Mutating an antibody Fv against YafY

The target is the putative DNA-binding transcriptional regulator YafY from Nocardioidaceae, or possibly one domain of it: MDVVVNEARLNRTVLLTARESDGSTETREVEPYSIRPGAAGKPDRLFAYCLQRASIRSWHLVNLISAEATGNPFEPRWAVEL

The starting Fv, with VH and VL each numbered sequentially: VH: EVQLVQSGAEVKKPGSSVKVSCKASGYTFTSYVMHWVRQAPGQGLEWIGYIYAQYGTTKYAQKFQGRVTLTSDKSTSTAYMELSSLRSEDTAVYYCARQNPRPGAMDVWGQGTTVTVSS VL: DIQMTQSPSSLSASVGDRVTITCRASEHIEEFLSWYQQKPGKVPKLLIYNADKLLEGVPSRFSGSGSGTDFTLTISSLQPEDVATYYCQHHFGGVATFGQGTRLEIK

Folding the sequences together gives this model.
Amino acid sequence: MDVVVNEARLNRTVLLTARESDGSTETREVEPYSIRPGAAGKPDRLFAYCLQRASIRSWHLVNLISAEATGNPFEPRWAVEL
Amino acid sequence: EVQLVQSGAEVKKPGSSVKVSCKASGYTFTSYVMHWVRQAPGQGLEWIGYIYAQYGTTKYAQKFQGRVTLTSDKSTSTAYMELSSLRSEDTAVYYCARQNPRPGAMDVWGQGTTVTVSS
Amino acid sequence: DIQMTQSPSSLSASVGDRVTITCRASEHIEEFLSWYQQKPGKVPKLLIYNADKLLEGVPSRFSGSGSGTDFTLTISSLQPEDVATYYCQHHFGGVATFGQGTRLEIK
Repeated sequence: MDVVVNEARLNRTVLLTARESDGSTETREVEPYSIRPGAAGKPDRLFAYCLQRASIRSWHLVNLISAEATGNPFEPRWAVEL
Repeated sequence: EVQLVQSGAEVKKPGSSVKVSCKASGYTFTSYVMHWVRQAPGQGLEWIGYIYAQYGTTKYAQKFQGRVTLTSDKSTSTAYMELSSLRSEDTAVYYCARQNPRPGAMDVWGQGTTVTVSS
Repeated sequence: DIQMTQSPSSLSASVGDRVTITCRASEHIEEFLSWYQQKPGKVPKLLIYNADKLLEGVPSRFSGSGSGTDFTLTISSLQPEDVATYYCQHHFGGVATFGQGTRLEIK
């Protein structure tokens, strides 16, 4: 996830493509904030604010398919810890 | 001054629908998420859903999925909540509330709209 | 859906008392929790966001703490105007579930 970390440090959004729990693949513009450990035996999670849903969410890193830089700036809502 | 002004009280029969309006002023309407929350007499707050006009997105609480529709009119800065197939347990005060983008909490509330469902 | 359970459901305390209200989430919600005050006959008012951040204009006797699943609202010295019902609410994952509320009265 080099793109996610690099763009987050620049306060830039990312187009994140991930596998959802229902088996679908979704792409969302997000403000990336942190990677936090998963529960025991679970993968690490990316915490990011989804712009279209106006909410903080998490994604298991193993479900992330791709990340693309958007060039769009964001003003952090939380500390960026990446 | 940021204000949310809601439409007046409604008395409805079971099986009908109600549409409550919430007119926003004092801020850029499309840049803020609008929530709908209700409170039955003597009961707690119950989240219904939200609409985010900038992206045209909505989210509904599972309990209301299929009965509620949230819409907005950007030209009048007005959000609408329509609840169909009304029952007596839908009797409540219905609030609109603006989400503060930092941190996603509801910082400004409308005055509430009383909806009474009785036969 | 994440359930929010508050305790106690009601309490009475004297002016000047330290009051503590708790909120427990059924799933780990990190710090993404807010507290609201609703005075009788009034609309709800935001007090605290992100578990421990006091909204501008809220008296400093209010404070919040907690992370994960267990959260606390504290009033360090209860005042007569603090008679209200207090609600916690998570804002994780695009859902905004409220606790059932805690009714606070003055003896």

All structures and outcomes here come from computational prediction, and none is measured in an experiment.

The first trial combines VH p.Tyr50Trp, VH p.Pro101Tyr and VL p.Phe32Trp, and is predicted to be severely damaging. Originally, VH Tyr50 hydrogen-bonds to the backbone of target Arg53, the VH Pro101 backbone bonds to target Arg77, and VL Phe32 nestles against target Phe47, Ile56 and Trp78. The larger rings may crowd these sites, but the variant cannot be placed reliably. The starting design remains the baseline.

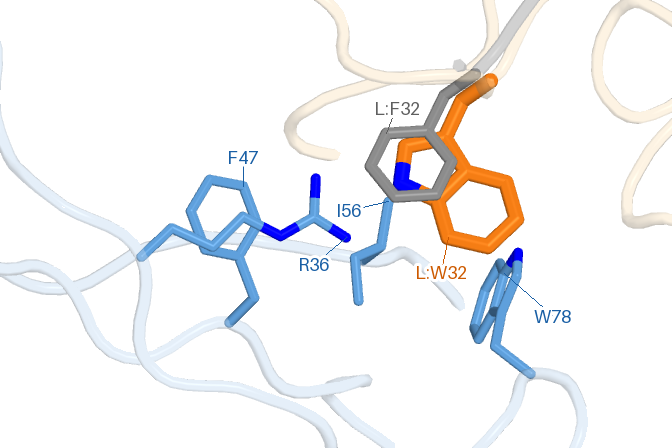
VL p.Phe32Trp overlaid on the earlier pose, with the old side chain gray, the new one orange, and target Arg36, Phe47, Ile56 and Trp78 blue. Throughout, dashed lines are the polar contacts of just the one model drawn; the description keeps to bonds found in a majority of the models.

Trial 2, with VL p.Phe32Pro, p.Phe92Val and p.Gly93Gln, comes out far behind in the prediction. Both phenylalanines normally cover target Phe47 and Ile56, while VL Gly93 pairs backbone to backbone with that isoleucine. Losing the rings plausibly uncovers a hydrophobic patch, though no dependable pose confirms this.

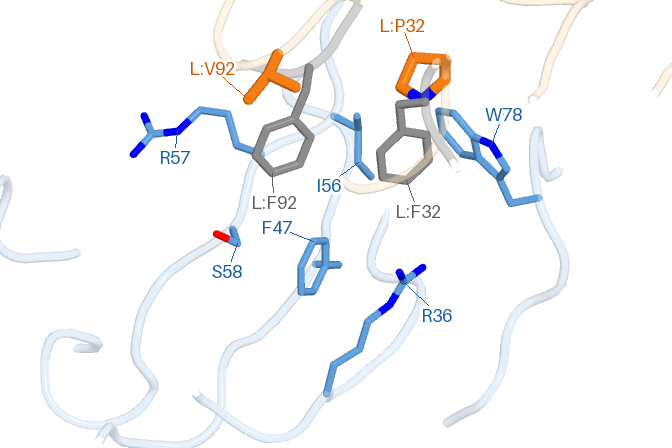
VL p.Phe32Pro and p.Phe92Val overlaid on the earlier pose, near target Phe47, Ile56, Arg57 and Trp78.

Trial 3 pairs VH p.Tyr52Phe with VL p.Gly94Asp and is predicted to be strongly advantageous. VH residue 52 loses its hydroxyl but still rests on target Ala54. VL residue 94 trades a backbone hydrogen bond to target Ser55 for a salt bridge with target Arg53. The charge pairing is an appealing explanation, but neither mutation is tested alone. Both enter the baseline.

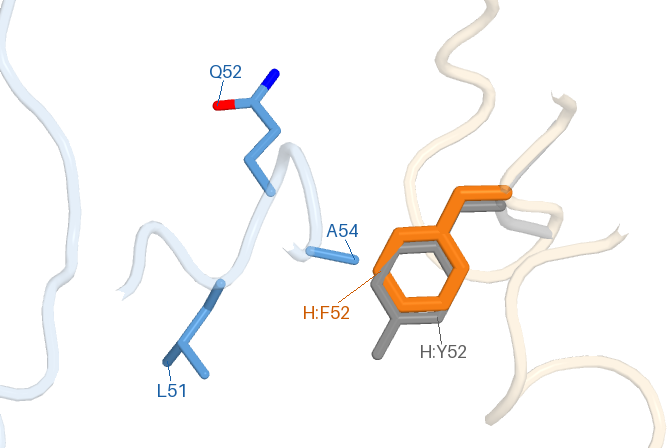
VH p.Tyr52Phe beside target Leu51, Gln52 and Ala54.

In trial 4, VL p.Phe32Gln and p.Gly93Ile put the design far behind in the prediction. The glutamine keeps target Ile56 but loses Phe47 and Trp78, and VL Phe92 also lets go of target Phe47 and Arg57. VL Ile93 preserves the backbone hydrogen bond, so poorer packing seems the likelier cost.

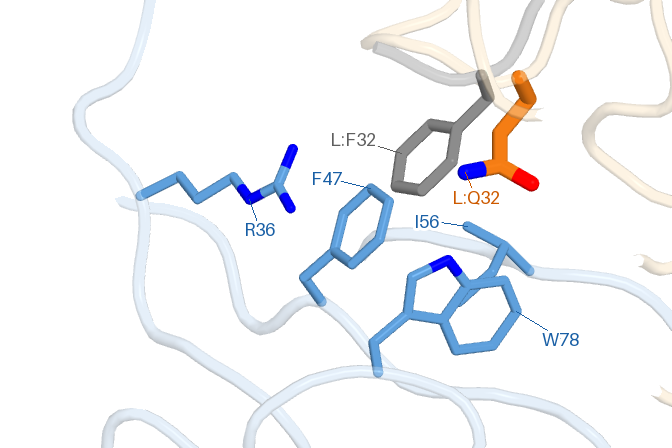
VL p.Phe32Gln with target Arg36, Phe47, Ile56 and Trp78.

Trial 5 introduces VH p.Val33Ala, p.Arg102Tyr and p.Gly104Leu, and comes out ahead in the prediction. Where VH Arg102 only grazes target Arg77, tyrosine lies along target Glu75, Pro76 and Arg77. The leucine reaches target Tyr49 and Trp78, where glycine has no lasting contact, while VH residue 33 stays peripheral. Covering more surface with CDR-H3 probably helps, and all three mutations are carried forward.

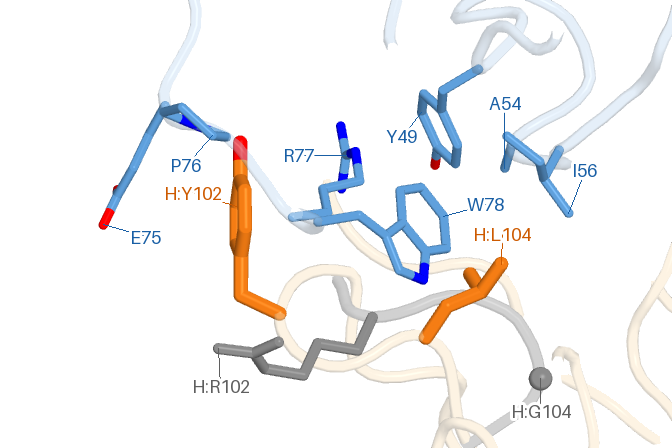
VH p.Arg102Tyr and p.Gly104Leu near target Tyr49, Glu75, Pro76, Arg77 and Trp78.

Together, VH p.Tyr55Ser, VH p.Tyr102Trp and VL p.Phe32Tyr are predicted to be highly damaging in trial 6. The Fv settles into a different pose. VH residue 55 leaves target Leu51 and Gln52 for Pro76, VH residue 102 moves to target Ser34, Arg36 and Phe47, and VL residue 32 loses target Trp78. These new contacts apparently cannot replace the original fit.

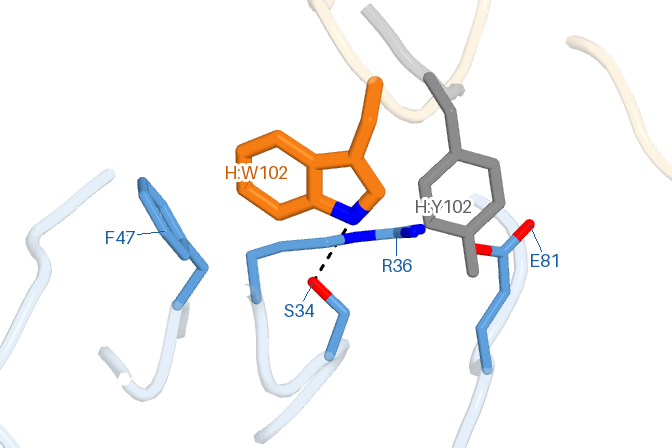
VH p.Tyr102Trp near target Ser34, Arg36 and Phe47, with the old binder overlaid on the new pose.

Trial 7 applies VH p.Ala33Val, VH p.Tyr102Arg and VL p.Asp94Gly, and comes out behind in the prediction. Target Arg53 loses its salt bridge to VL Asp94 and its hydrogen bond to the VH Thr58 backbone. The restored VH Arg102 pairs with target Glu75 but also sits near the positive target Arg77, which may offset that attraction.

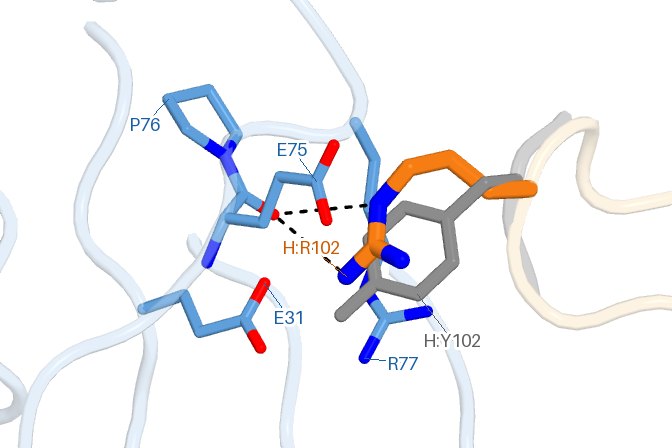
VH p.Tyr102Arg with target Glu75, Pro76 and Arg77.

For trial 8, VH p.Tyr55His joins VL p.Phe32Ile and VL p.Asp94Tyr, a set predicted to be severely damaging. It alters the ring lying against target Leu51 and Gln52, removes the aromatic partner of target Phe47 and Trp78, and takes away the charge facing target Arg53. Any of these could matter, and the new pose is too uncertain to interpret.

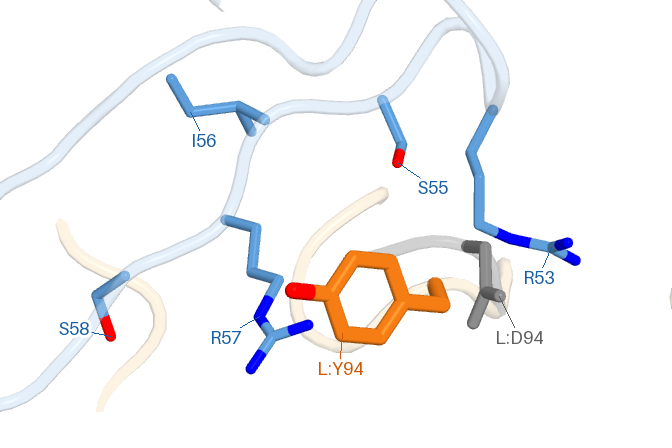
VL p.Asp94Tyr overlaid on the earlier pose, near target Arg53, Ser55, Ile56 and Arg57.

With VH p.Tyr50Trp and VL p.Gly93Thr, trial 9 falls far behind in the prediction. The tryptophan leans on target Arg53 without the tyrosine's hydrogen bond, and the threonine loses the backbone pairing with target Ile56. Target Arg53 also parts from VH Thr58 and ends up near the like-charged VH Lys59. Added bulk may be disturbing a closely fitted polar network.

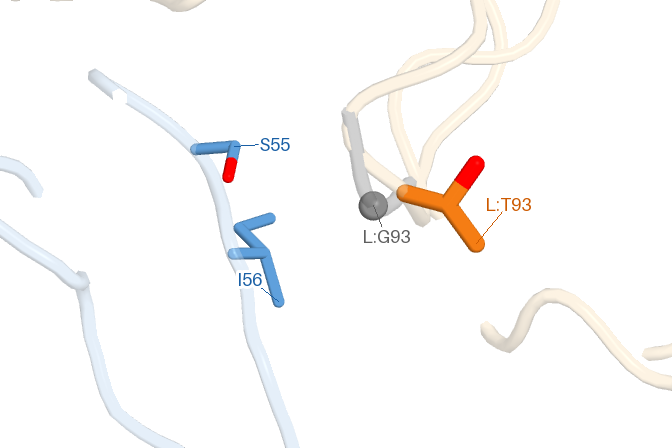
VL p.Gly93Thr beside target Ser55 and Ile56.

Trial 10 tests VH p.Tyr102Val with VL p.Phe32Glu, and the pair is predicted to be very damaging. No trustworthy pose emerges. Valine offers less surface to target Glu75 through Arg77, and glutamate would bring a charge to the hydrophobic patch of target Phe47, Ile56 and Trp78, where shedding its water is probably costly.

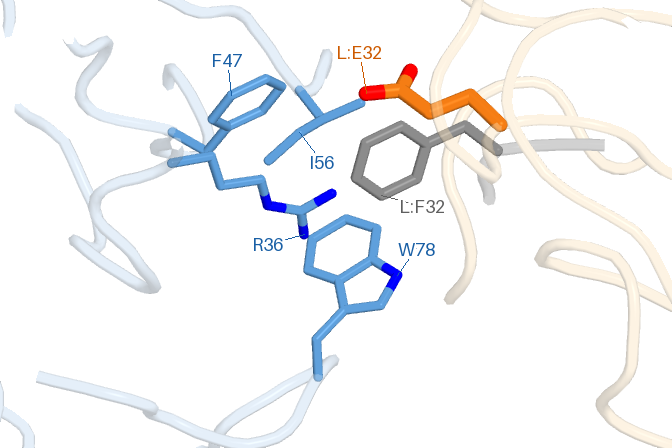
VL p.Phe32Glu overlaid on the earlier pose, with target Arg36, Phe47, Ile56 and Trp78.

In trial 11, VH p.Pro103Asn and VL p.Ile29Val are predicted to be advantageous. Neither position holds a consistent target contact before or after. Elsewhere, VH Leu104 gains target Ser55 and VL Phe92 gains target Ile56, while packing is lost between VH Tyr102 and target Pro76 and between VL Glu30 and target Arg36. The loops may settle differently, but the contacts give no clear explanation. Both mutations join the baseline.

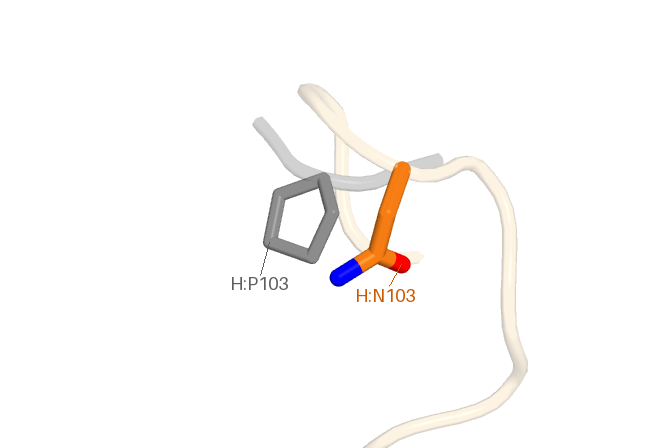
VH p.Pro103Asn, with no target residue near enough to draw.

Trial 12 makes VH p.Pro101Ser and VL p.Phe92Leu, which are predicted to be tolerated, with no real gain. Serine keeps the hydrogen bond to target Arg77, as expected of a bond made by the backbone. Leucine retains target Phe47 while giving up Ile56 and Arg57, suggesting that a smaller hydrophobic group suffices here. The baseline stays unchanged.

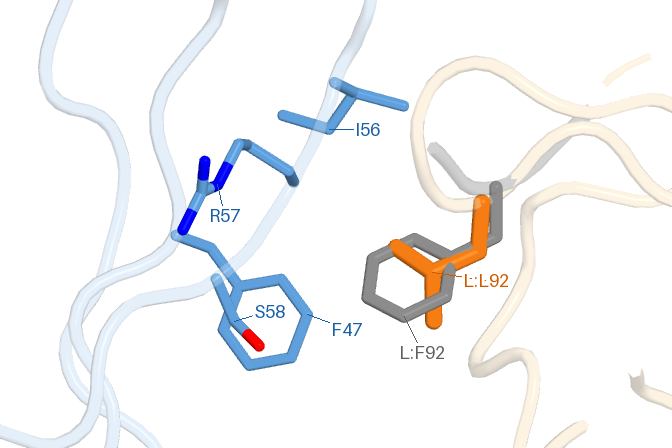
VL p.Phe92Leu with target Phe47, Ile56, Arg57 and Ser58.

VH p.Tyr55Leu, VH p.Pro101Met and VL p.Gly93Glu leave trial 13 far behind in the prediction. The leucine keeps target Gln52 but loses Leu51. The other two positions retain their backbone hydrogen bonds, and the glutamate even adds contact with target Arg57. Such modest changes do not account for so large a drop.

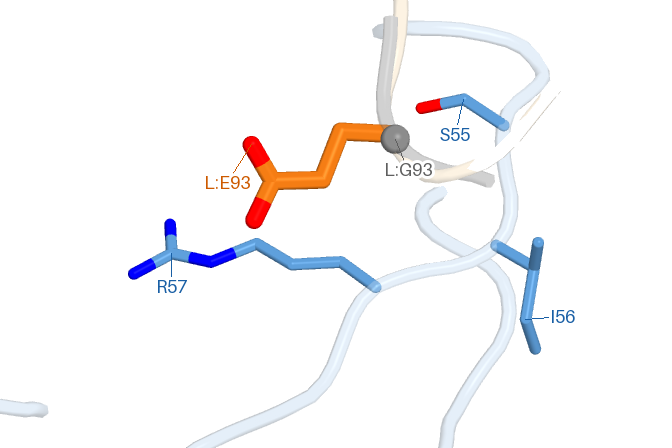
VL p.Gly93Glu beside target Ser55, Ile56 and Arg57.

Trial 14, carrying VH p.Gln54Lys and VL p.Leu55His, comes out about level in the prediction. Neither the old nor the new residues engage the target steadily, which probably explains why their chemistry matters little. Neither mutation is kept.

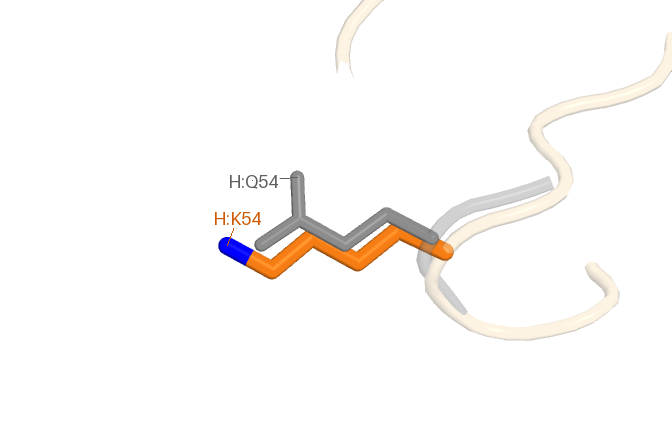
VH p.Gln54Lys, with no target residue within drawing range.

In trial 15, VH p.Phe52Trp, p.Thr57Val and p.Lys59Thr are predicted to be heavily damaging. The tryptophan keeps target Ala54 but loses Gln52. Valine resembles threonine in shape but lacks its hydroxyl, and the hydrogen bond to the target Gln52 backbone disappears, as does the one from VH Thr58 to target Arg53. New bonds from VH Thr59 to target Arg53 and from VL Asp94 to target Ser55 apparently fail to compensate.

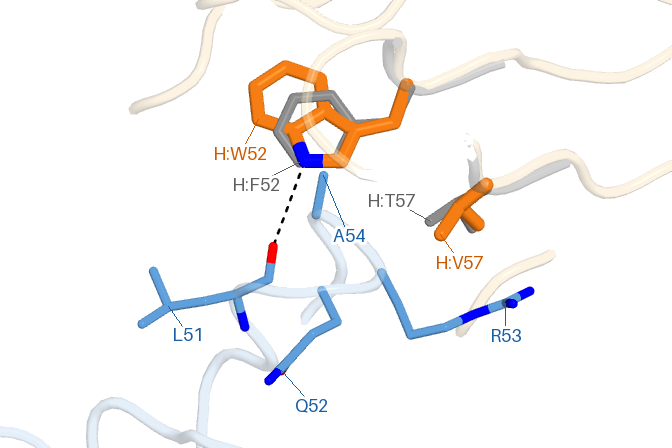
VH p.Phe52Trp and p.Thr57Val with target Leu51, Gln52, Arg53 and Ala54.

Trial 16 combines VL p.His91Tyr and p.Phe92Leu, and is predicted to be tolerated, without displacing the baseline. VL residue 91 only brushes target Ile56 in either form. The leucine holds target Phe47 and Ile56 but not Arg57, again suggesting that this position can do without a ring.

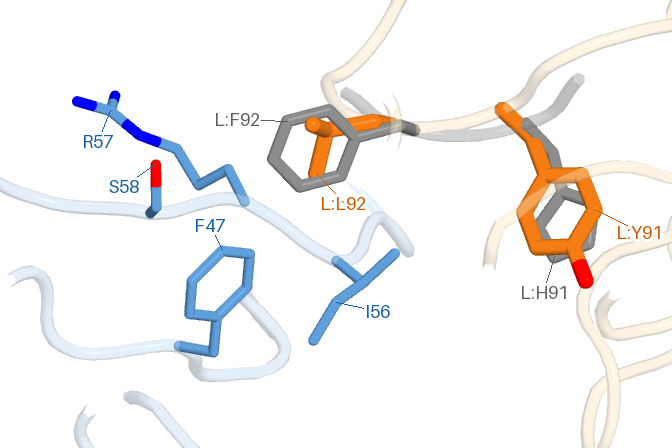
VL p.Phe92Leu and p.His91Tyr near target Phe47, Ile56, Arg57 and Ser58.

With VH p.Tyr32His and VL p.His91Tyr in trial 17, the prediction is essentially unchanged, and the baseline stands. VH residue 32 has no regular target partner, and VL residue 91 still just skims target Ile56, so both appear peripheral.

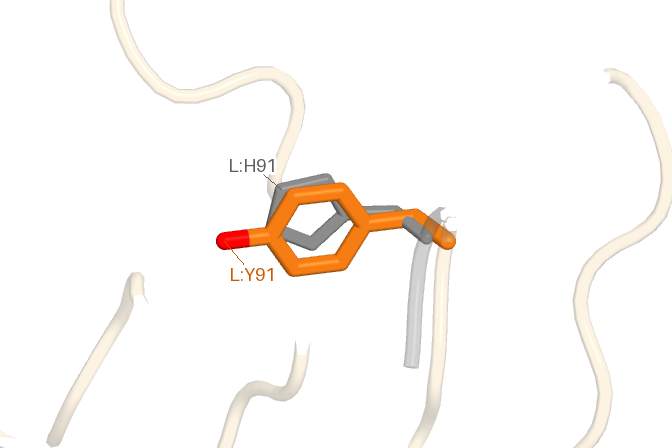
VL p.His91Tyr, with no target residue close enough to show.

Trial 18 brings VH p.Gln99Tyr and p.Tyr102Ile, and comes out far behind in the prediction. VH residue 99 loses its hydrogen bond to the target Ala54 backbone, and the isoleucine scarcely reaches target Arg77. VH Leu104 also loses target Ser55, and VL Phe92 loses target Ile56. These losses seem to outweigh added packing elsewhere against target Tyr49 and Arg53.

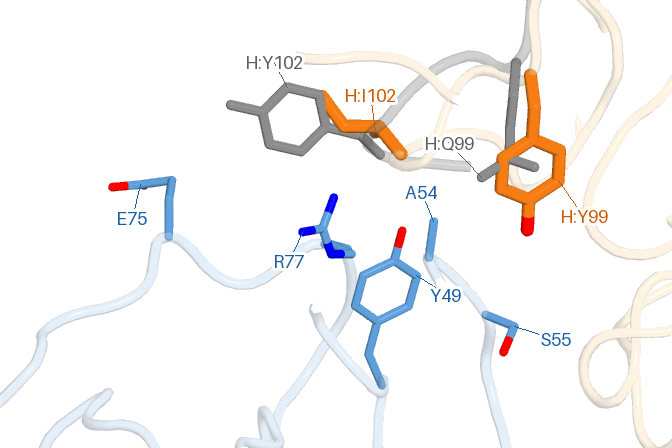
VH p.Tyr102Ile and p.Gln99Tyr with target Tyr49, Ala54, Ser55, Glu75 and Arg77.

The best design is the one from trial 11, far ahead of the start in the prediction and with a confidently modelled interface. It carries VH p.Val33Ala, p.Tyr52Phe, p.Arg102Tyr, p.Pro103Asn and p.Gly104Leu, plus VL p.Ile29Val and p.Gly94Asp.

Its sequence: VH: EVQLVQSGAEVKKPGSSVKVSCKASGYTFTSYAMHWVRQAPGQGLEWIGYIFAQYGTTKYAQKFQGRVTLTSDKSTSTAYMELSSLRSEDTAVYYCARQNPYNLAMDVWGQGTTVTVSS VL: DIQMTQSPSSLSASVGDRVTITCRASEHVEEFLSWYQQKPGKVPKLLIYNADKLLEGVPSRFSGSGSGTDFTLTISSLQPEDVATYYCQHHFGDVATFGQGTRLEIK

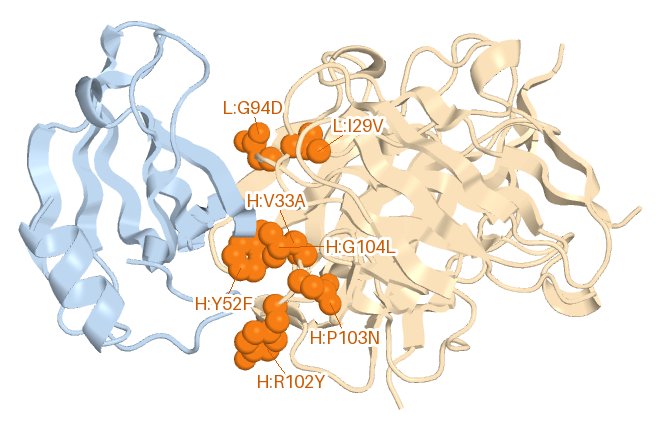
The final complex, with the target pale blue, the binder pale orange, and side chains that differ from the start as orange spheres.

Against this target, the predictions favor hydrophobic cover for Phe47, Tyr49, Ile56 and Trp78, supplied by VL Phe32, VH Leu104 and either phenylalanine or leucine at VL 92. They also favor acids facing its arginines: VL Asp94 for target Arg53 and, though never varied, VL Glu30 and Glu31 around target Arg36 and Arg45. The rings of VH Phe52 and Tyr55 cover target Leu51, Gln52 and Ala54, and VH Tyr102 lies against target Arg77. The polar side chains of VH Tyr50, Thr57 and Gln99 hydrogen-bond to the target backbone, as does the main chain of VL Gly93.

Because mutations always come in groups, each preference is an inference. The clearest warnings concern VL Phe32 and Gly93, since every variant replacing either is predicted to fall far behind. The predictions likewise discourage shrinking VH Tyr55, putting tryptophan at VH 50 or 52, removing the acid opposite target Arg53, and giving up hydrogen bonds to the target backbone from Gln52 to Ala54.